# Reading the interface between a minibinder and an A/B barrel protein

We begin with a helical minibinder of 82 residues that has no well-defined position on its target, a stress-response A/B barrel domain-containing protein from Pseudomonadota. Every verdict on binding here, like every structure, is computed rather than measured.

The target sequence is: MIRHIVLFTAREKQHRQTILEGLSLLKNIPDCLHLEIGVNTRHDPVSEITPDFVVYGEFESDEQLAAFKLHDLYQRSIDIVRPLRDKRIAADFDSPTDPTDIALEEH

The starting binder is: NHHLSPAQREERRQRIEQIIRDIATIIRIIKFIRELQRELRNAPASDTAEIARLRRAIRFFFRWLQRYIAEVRAGLNALANQ

Each variant carries one or more substitutions in the binder, and we compare it with its parent, the best design up to that point.

## The binder's two helices

Let us first take F32K on helix 1 together with W64Q and Y68K on helix 2. With the parent unplaced, we cannot say what these three aromatic residues touch. Predicted affinity is lower, and the variant finds no settled position either. It may have lost surface useful for packing, but no contacts show this. We keep the starting design.

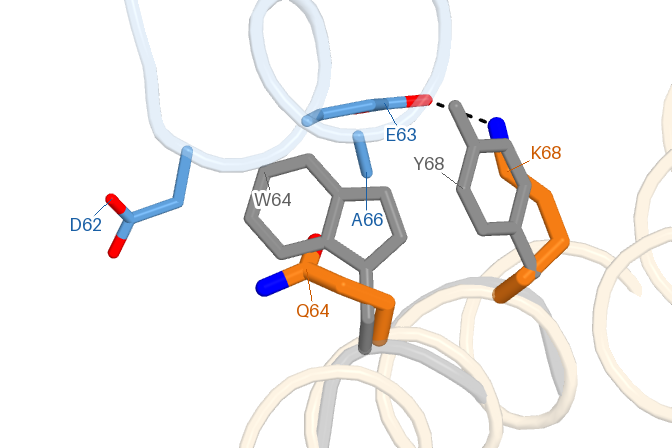
W64Q and Y68K near target Asp62, Glu63 and Ala66, with the old binder laid onto the new pose, old side chains in gray, new ones in orange and target residues in blue. Dashes in these pictures mark polar contacts in a single prediction; a bond that most other predictions lack is treated as absent in the text.

I20R puts a long, charged side chain on helix 1, replacing an isoleucine whose contacts are likewise unknown. This variant comes out ahead in the prediction and becomes the parent. The binder now has a defined pose, yet Arg20 makes no consistent contact with the target, so its contacts do not explain the gain.

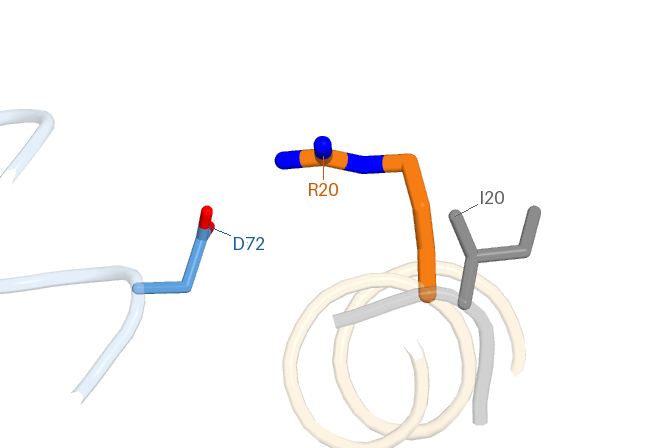
I20R, shown with target Asp72.

## Helix 1 and the surface around the target's Asp72

The binder's Arg28 lies against target Leu70 and Gln75 and forms a salt bridge with Asp72. R28Q makes it shorter and uncharged. Predicted binding is greatly reduced, and the binder can no longer be placed reliably. Glutamine can hydrogen-bond but cannot pair charges with aspartate, which may be what this parent needs.

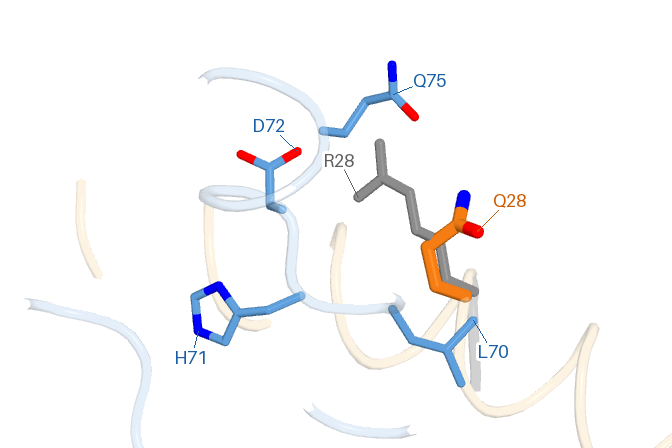
R28Q laid onto the parent's pose, beside target Leu70, His71, Asp72 and Gln75.

One turn away, binder Thr25 rests on the target's His71 and hydrogen-bonds to the backbone of Asp72. T25I keeps the branched shape while removing the hydroxyl. The variant is expected to be a much weaker binder and has no clear pose. Probably the hydroxyl helps fix the helix in place, while the larger isoleucine leaves a polar backbone group without its partner.

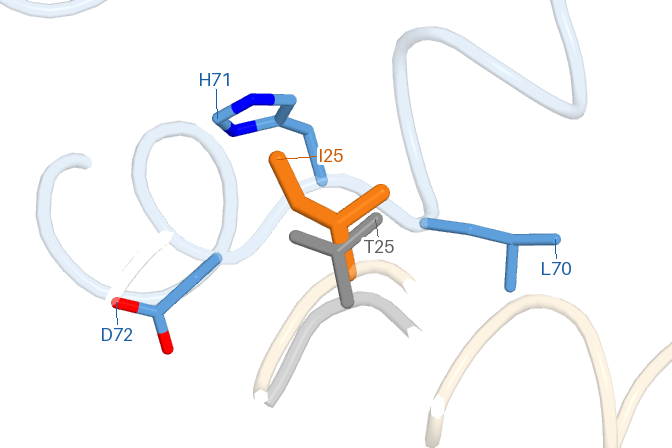
T25I laid onto the parent's pose, beside target Leu70, His71 and Asp72.

With R28H, an imidazole ring replaces the arginine that reaches target Leu70, Asp72 and Gln75. Predicted affinity is far lower, and the placement again becomes uncertain. Histidine is short and mostly uncharged at neutral pH, so both substitutions at this position suggest a need for arginine's reach, its charge, or both.

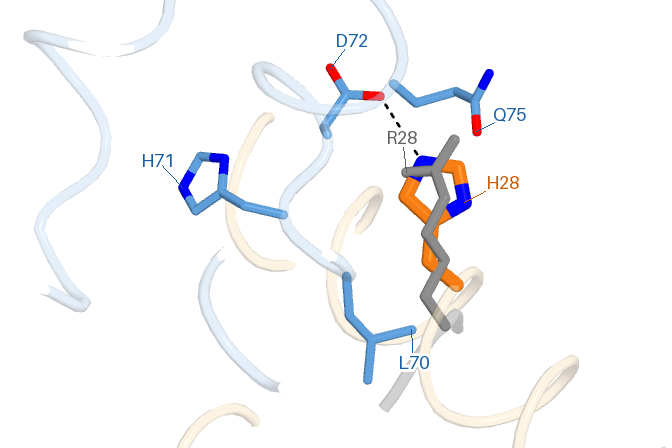
R28H with target Leu70, His71, Asp72 and Gln75.

Binder Ala24 also touches the target's Asp72, and A24N gives it an amide. The substitution is predicted to be beneficial, and we carry it forward. Asn24 keeps the packing and adds a hydrogen bond to Asp72, plausibly suiting a carboxylate better than a methyl group does. The gain comes despite a lost salt bridge between binder Arg67 and target Asp31.

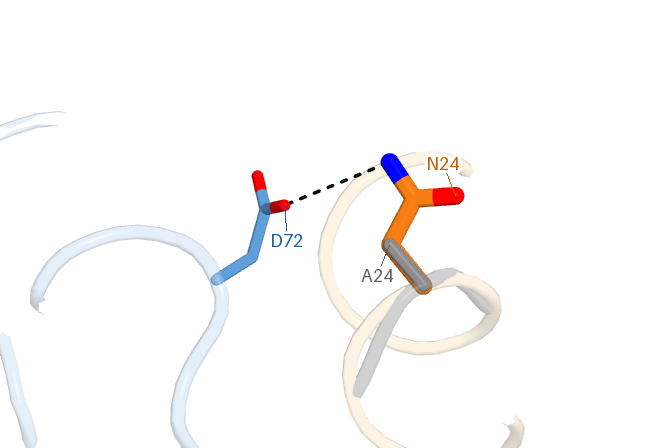
A24N beside target Asp72.

## The target's Asp31 loop and Arg76 helix

Over on helix 2, Tyr68 sits against two target loop residues, Asp31 and His71, and hydrogen-bonds to the aspartate. Y68R offers that acid a positive charge. The variant falls far behind in the prediction, with no dependable pose. An opposite charge alone apparently cannot replace a rigid ring that both packs and positions a hydroxyl.

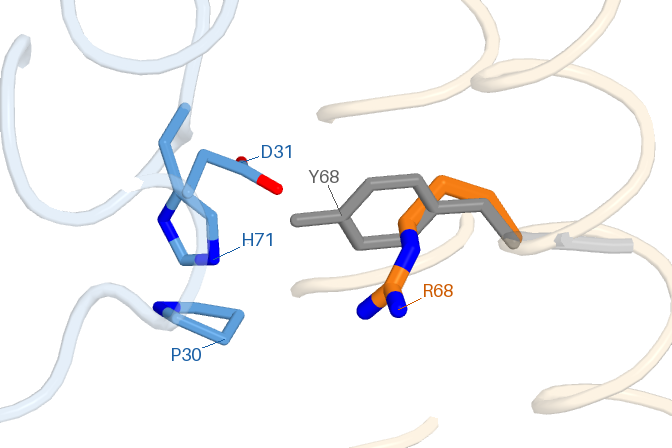
Y68R laid onto the parent's pose, near target Pro30, Asp31 and His71.

On helix 1, Arg21 touches the target's Leu73 and lies near its Arg76, which carries the same charge. We substitute R21I. Predicted affinity is much higher, giving us a new parent. Ile21 packs against both Leu73 and Arg76, so the likely benefit is relief of repulsion together with hydrophobic contact. Elsewhere, binder Phe60 now reaches target Gln64, and binder Tyr68 gains a hydrogen bond to target His71.

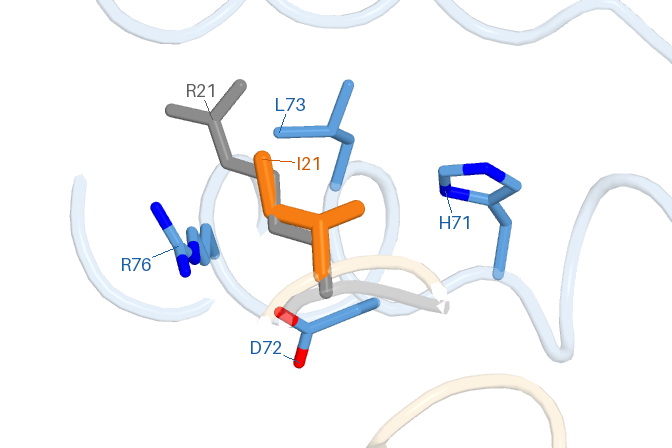
R21I among target His71, Asp72, Leu73 and Arg76.

Now consider I21T, F32K and W64L together. In the parent, Ile21 covers target Leu73 and Arg76, Phe32 leans on target Leu70, and Trp64 touches target Ala67 and Asp31, hydrogen-bonding to the latter. Predicted binding is improved, and all three substitutions carry forward.

Thr21 keeps the Leu73 contact and hydrogen-bonds to Arg76, while Lys32 still lies against Leu70. Leu64 gives up Asp31 but retains Ala67, which binder Phe60 now also touches. The new hydrogen bond or closer packing around Ala67 could account for the gain, but we cannot credit any single substitution.

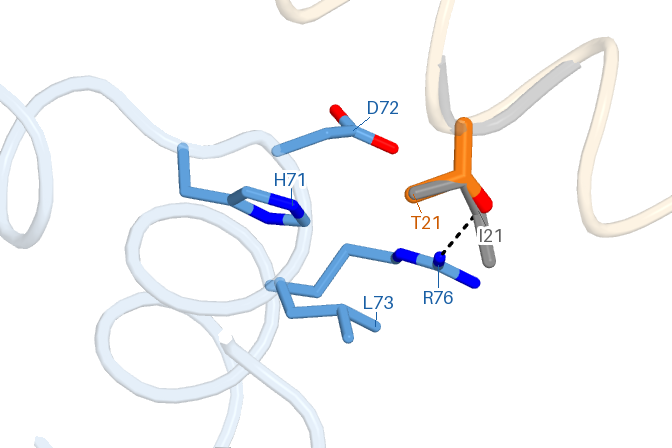
I21T with target His71, Asp72, Leu73 and Arg76.

## The target's Ala67 patch and the polar edges

The binder's Phe61 nestles among target Glu63, Ala66, Ala67 and Leu70. F61Y adds one hydroxyl to its ring. This is predicted to be strongly deleterious. The pose shifts, Tyr61 has no lasting target contact, and binder Phe60 and Leu64 both come away from Ala67. This largely nonpolar site probably has neither room nor a partner for the hydroxyl.

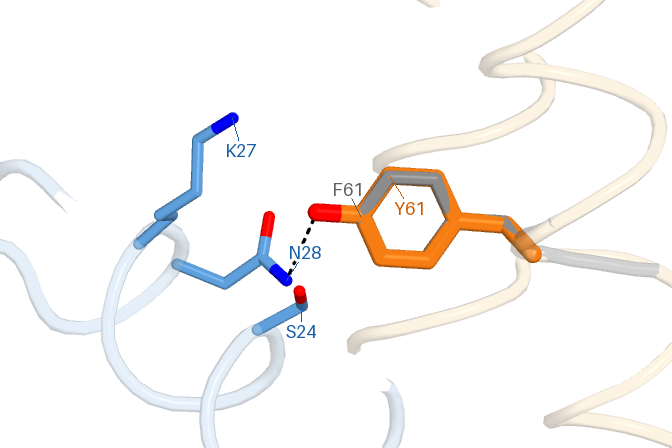
F61Y near target Ser24, Lys27 and Asn28, with the old binder laid onto the new pose.

L64R replaces the leucine resting on the target's Ala67. Predicted binding is essentially unchanged, so the parent stays. Arg64 trades that packing for a salt bridge with target Asp31, while binder Tyr68 stops packing against Asp31 and picks up neighboring Pro30. The gains and losses may simply cancel.

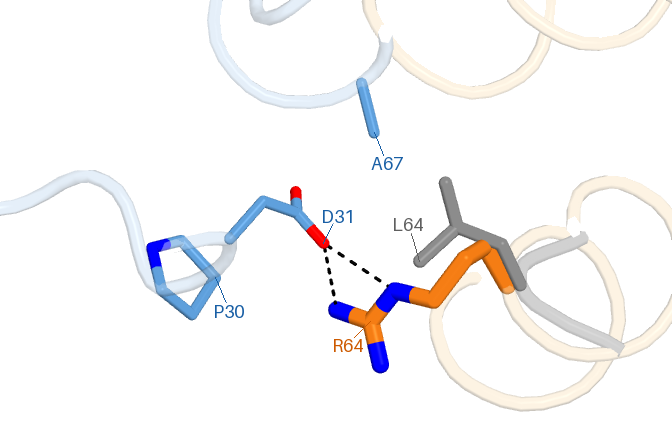
L64R with target Pro30, Asp31 and Ala67.

The next variant combines R20D, N24H and F61H. In the current parent, Arg20 is close to the target's Arg76, Asn24 touches target Asp72 without its earlier hydrogen bond, and Phe61 occupies the patch around target Ala67. We get a design expected to bind much more weakly.

Asp20 forms a salt bridge with Arg76, His24 stays on Asp72, and binder Arg28 gains packing there too. His61, however, only grazes target Leu70. Loss of the phenyl ring's packing is the likeliest cause, although this variant does not separate the three effects.

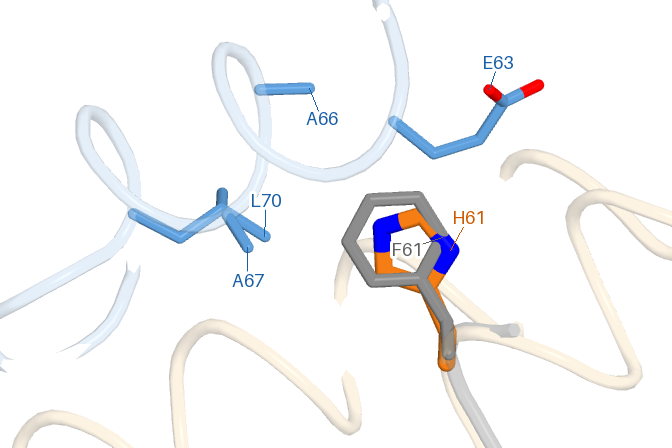
F61H facing target Glu63, Ala66, Ala67 and Leu70.

N24R changes only the asparagine lying against the target's Asp72. It is predicted to be about neutral, and we keep Asn24. Arg24 retains the packing and adds a salt bridge to Asp72, but it also approaches target Arg76, so repulsion may offset the attraction.

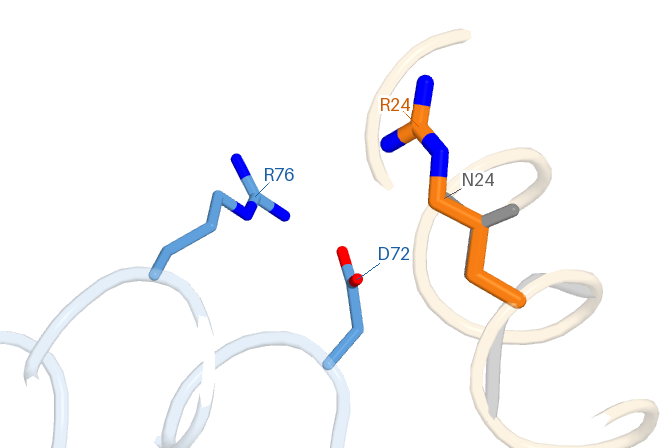
N24R with target Asp72 and Arg76.

Binder Phe60 contacts the target's Glu63, Gln64 and Ala67, and F60Y adds a hydroxyl here. The variant comes out roughly level in the prediction and is not adopted. Tyr60 keeps Glu63 and Gln64, though both it and binder Leu64 lose Ala67. The more polar surroundings may explain why position 60 accepts a tyrosine when position 61 does not.

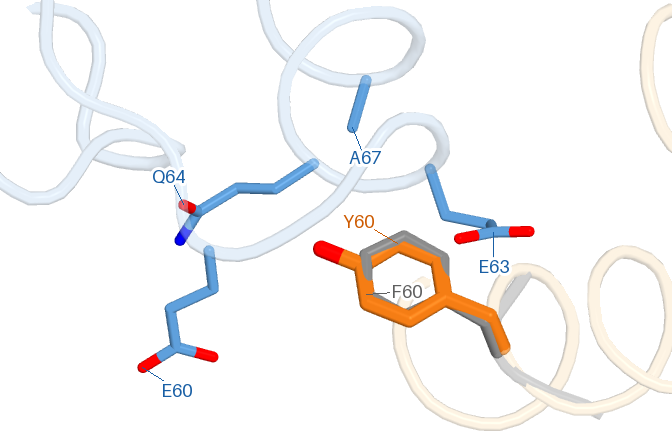
F60Y near target Glu60, Glu63, Gln64 and Ala67.

F61I puts a branched aliphatic group in place of the ring that spans target Glu63, Ala66, Ala67 and Leu70. Predicted affinity is lower. Ile61 merely brushes Leu70, although binder Arg28 gains hydrogen bonds to target Gln75 and the backbone of Lys69 and Leu70. Hydrophobicity alone seems insufficient without the reach and flat face of phenylalanine.

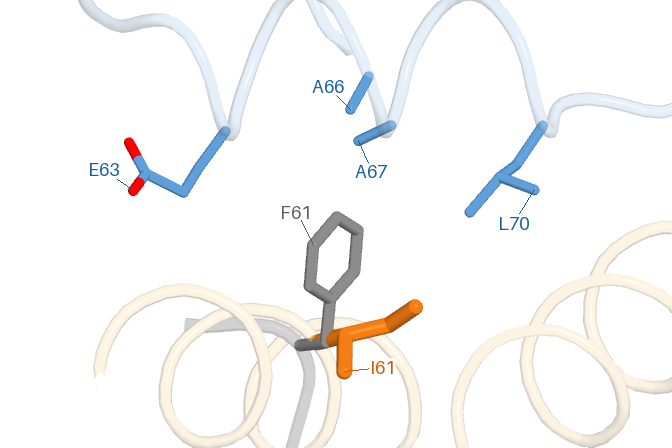
F61I facing target Glu63, Ala66, Ala67 and Leu70.

Back on helix 1, N24K places a lysine where asparagine meets the target's Asp72. Predicted affinity hardly moves, and the parent is retained. Lys24 packs against Asp72 without a salt bridge, and binder Arg28 gains packing on the same residue. In this parent, position 24 appears to accept several polar side chains.

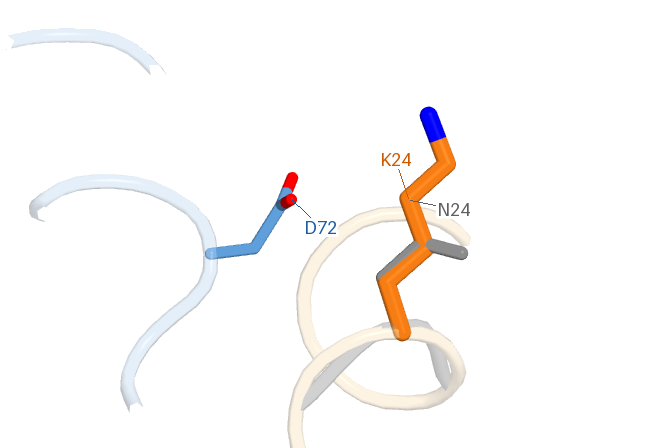
N24K beside target Asp72.

F61R brings length and positive charge to the position covering target Glu63, Ala66, Ala67 and Leu70. Predicted binding is sharply reduced. The binder adopts a different pose, in which Arg61 hydrogen-bonds to the backbone of target Pro30 and Cys32. A charged group is presumably costly to bury in the original patch, and all the variants here are consistent with a close fit to a plain phenyl ring.

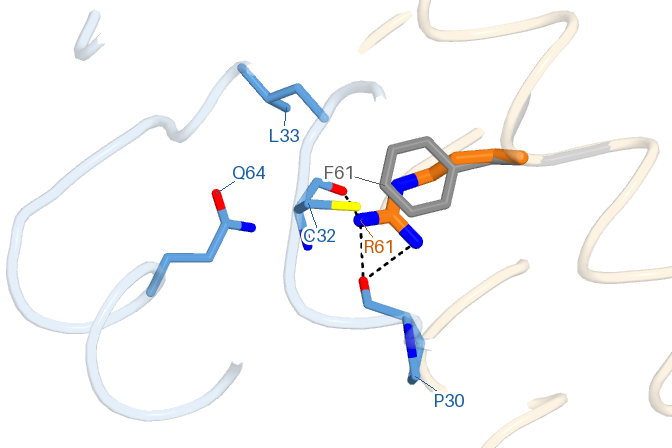
F61R near target Pro30, Cys32, Leu33 and Gln64, with the old binder laid onto the new pose.

Take E17R, E50R and Y68K in combination. The parent's Glu17 forms a salt bridge with target Arg76, its Glu50 has no regular target partner, and its Tyr68 packs against and hydrogen-bonds to target Asp31 and His71. The variant comes out behind in the prediction.

Neither new arginine holds a target contact, Lys68 only skims target Pro30 and His71, and binder Leu64 loses target Ala67. Losing the tyrosine fits what we saw with Y68R, but the broken salt bridge may contribute as well.

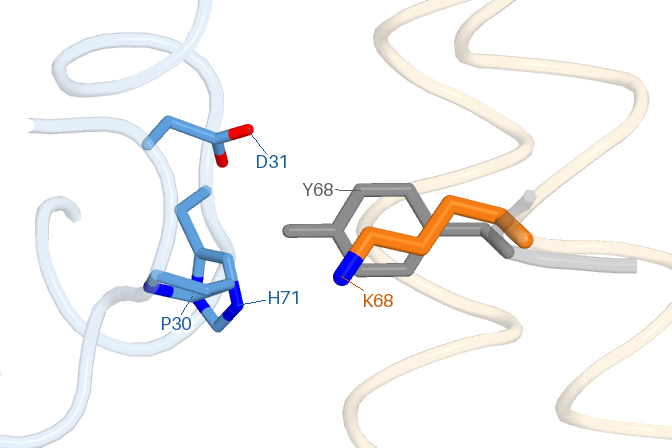
Y68K with target Pro30, Asp31 and His71.

## The whole interface

The best design overall is the one made by I21T, F32K and W64L. Relative to the start, it carries I20R, R21T, A24N, F32K and W64L. Its predicted affinity is far higher, and its interface is modelled with confidence.

Its sequence is: NHHLSPAQREERRQRIEQIRTDINTIIRIIKKIRELQRELRNAPASDTAEIARLRRAIRFFFRLLQRYIAEVRAGLNALANQ

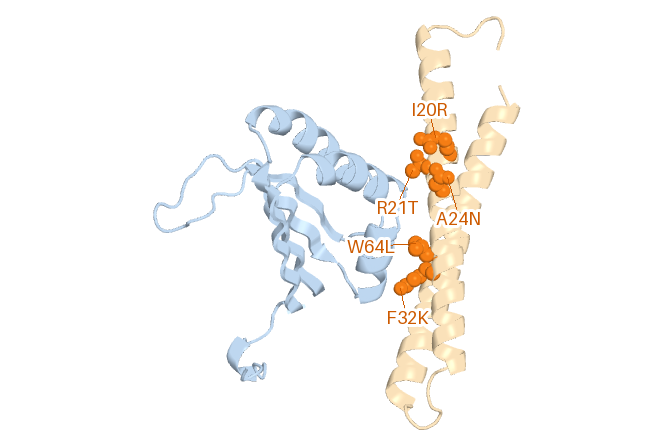
The final complex, with the target in pale blue, the binder in pale orange and side chains that differ from the start as orange spheres.

So what does this target want from a binder? On helix 2, the predictions favor phenylalanine at position 61, covering target Glu63, Ala66, Ala67 and Leu70, and tyrosine at 68, offering a ring and a hydroxyl to target Asp31 and His71. Binder Ala57, Phe60 and Leu64 extend the packing, and binder Arg67 pairs with Asp31 in the final model. There is latitude for tyrosine at 60 or arginine at 64.

On helix 1, the predictions favor threonine at 25, bonded to the backbone of target Asp72, and arginine at 28, stretched along target Leu70 and Gln75. Position 21 does best with an uncharged side chain, such as threonine or isoleucine, against target Leu73 and Arg76, with binder Glu17 supplying the opposite charge nearby. At 24, asparagine is favored over alanine, and arginine or lysine serves about equally well.

The predictions argue against arginine at 21, a shorter neutral residue at 28, isoleucine at 25, and a flexible positive side chain at 68. They also argue against trading away the phenyl ring at 61, even when new salt bridges or hydrogen bonds appear elsewhere.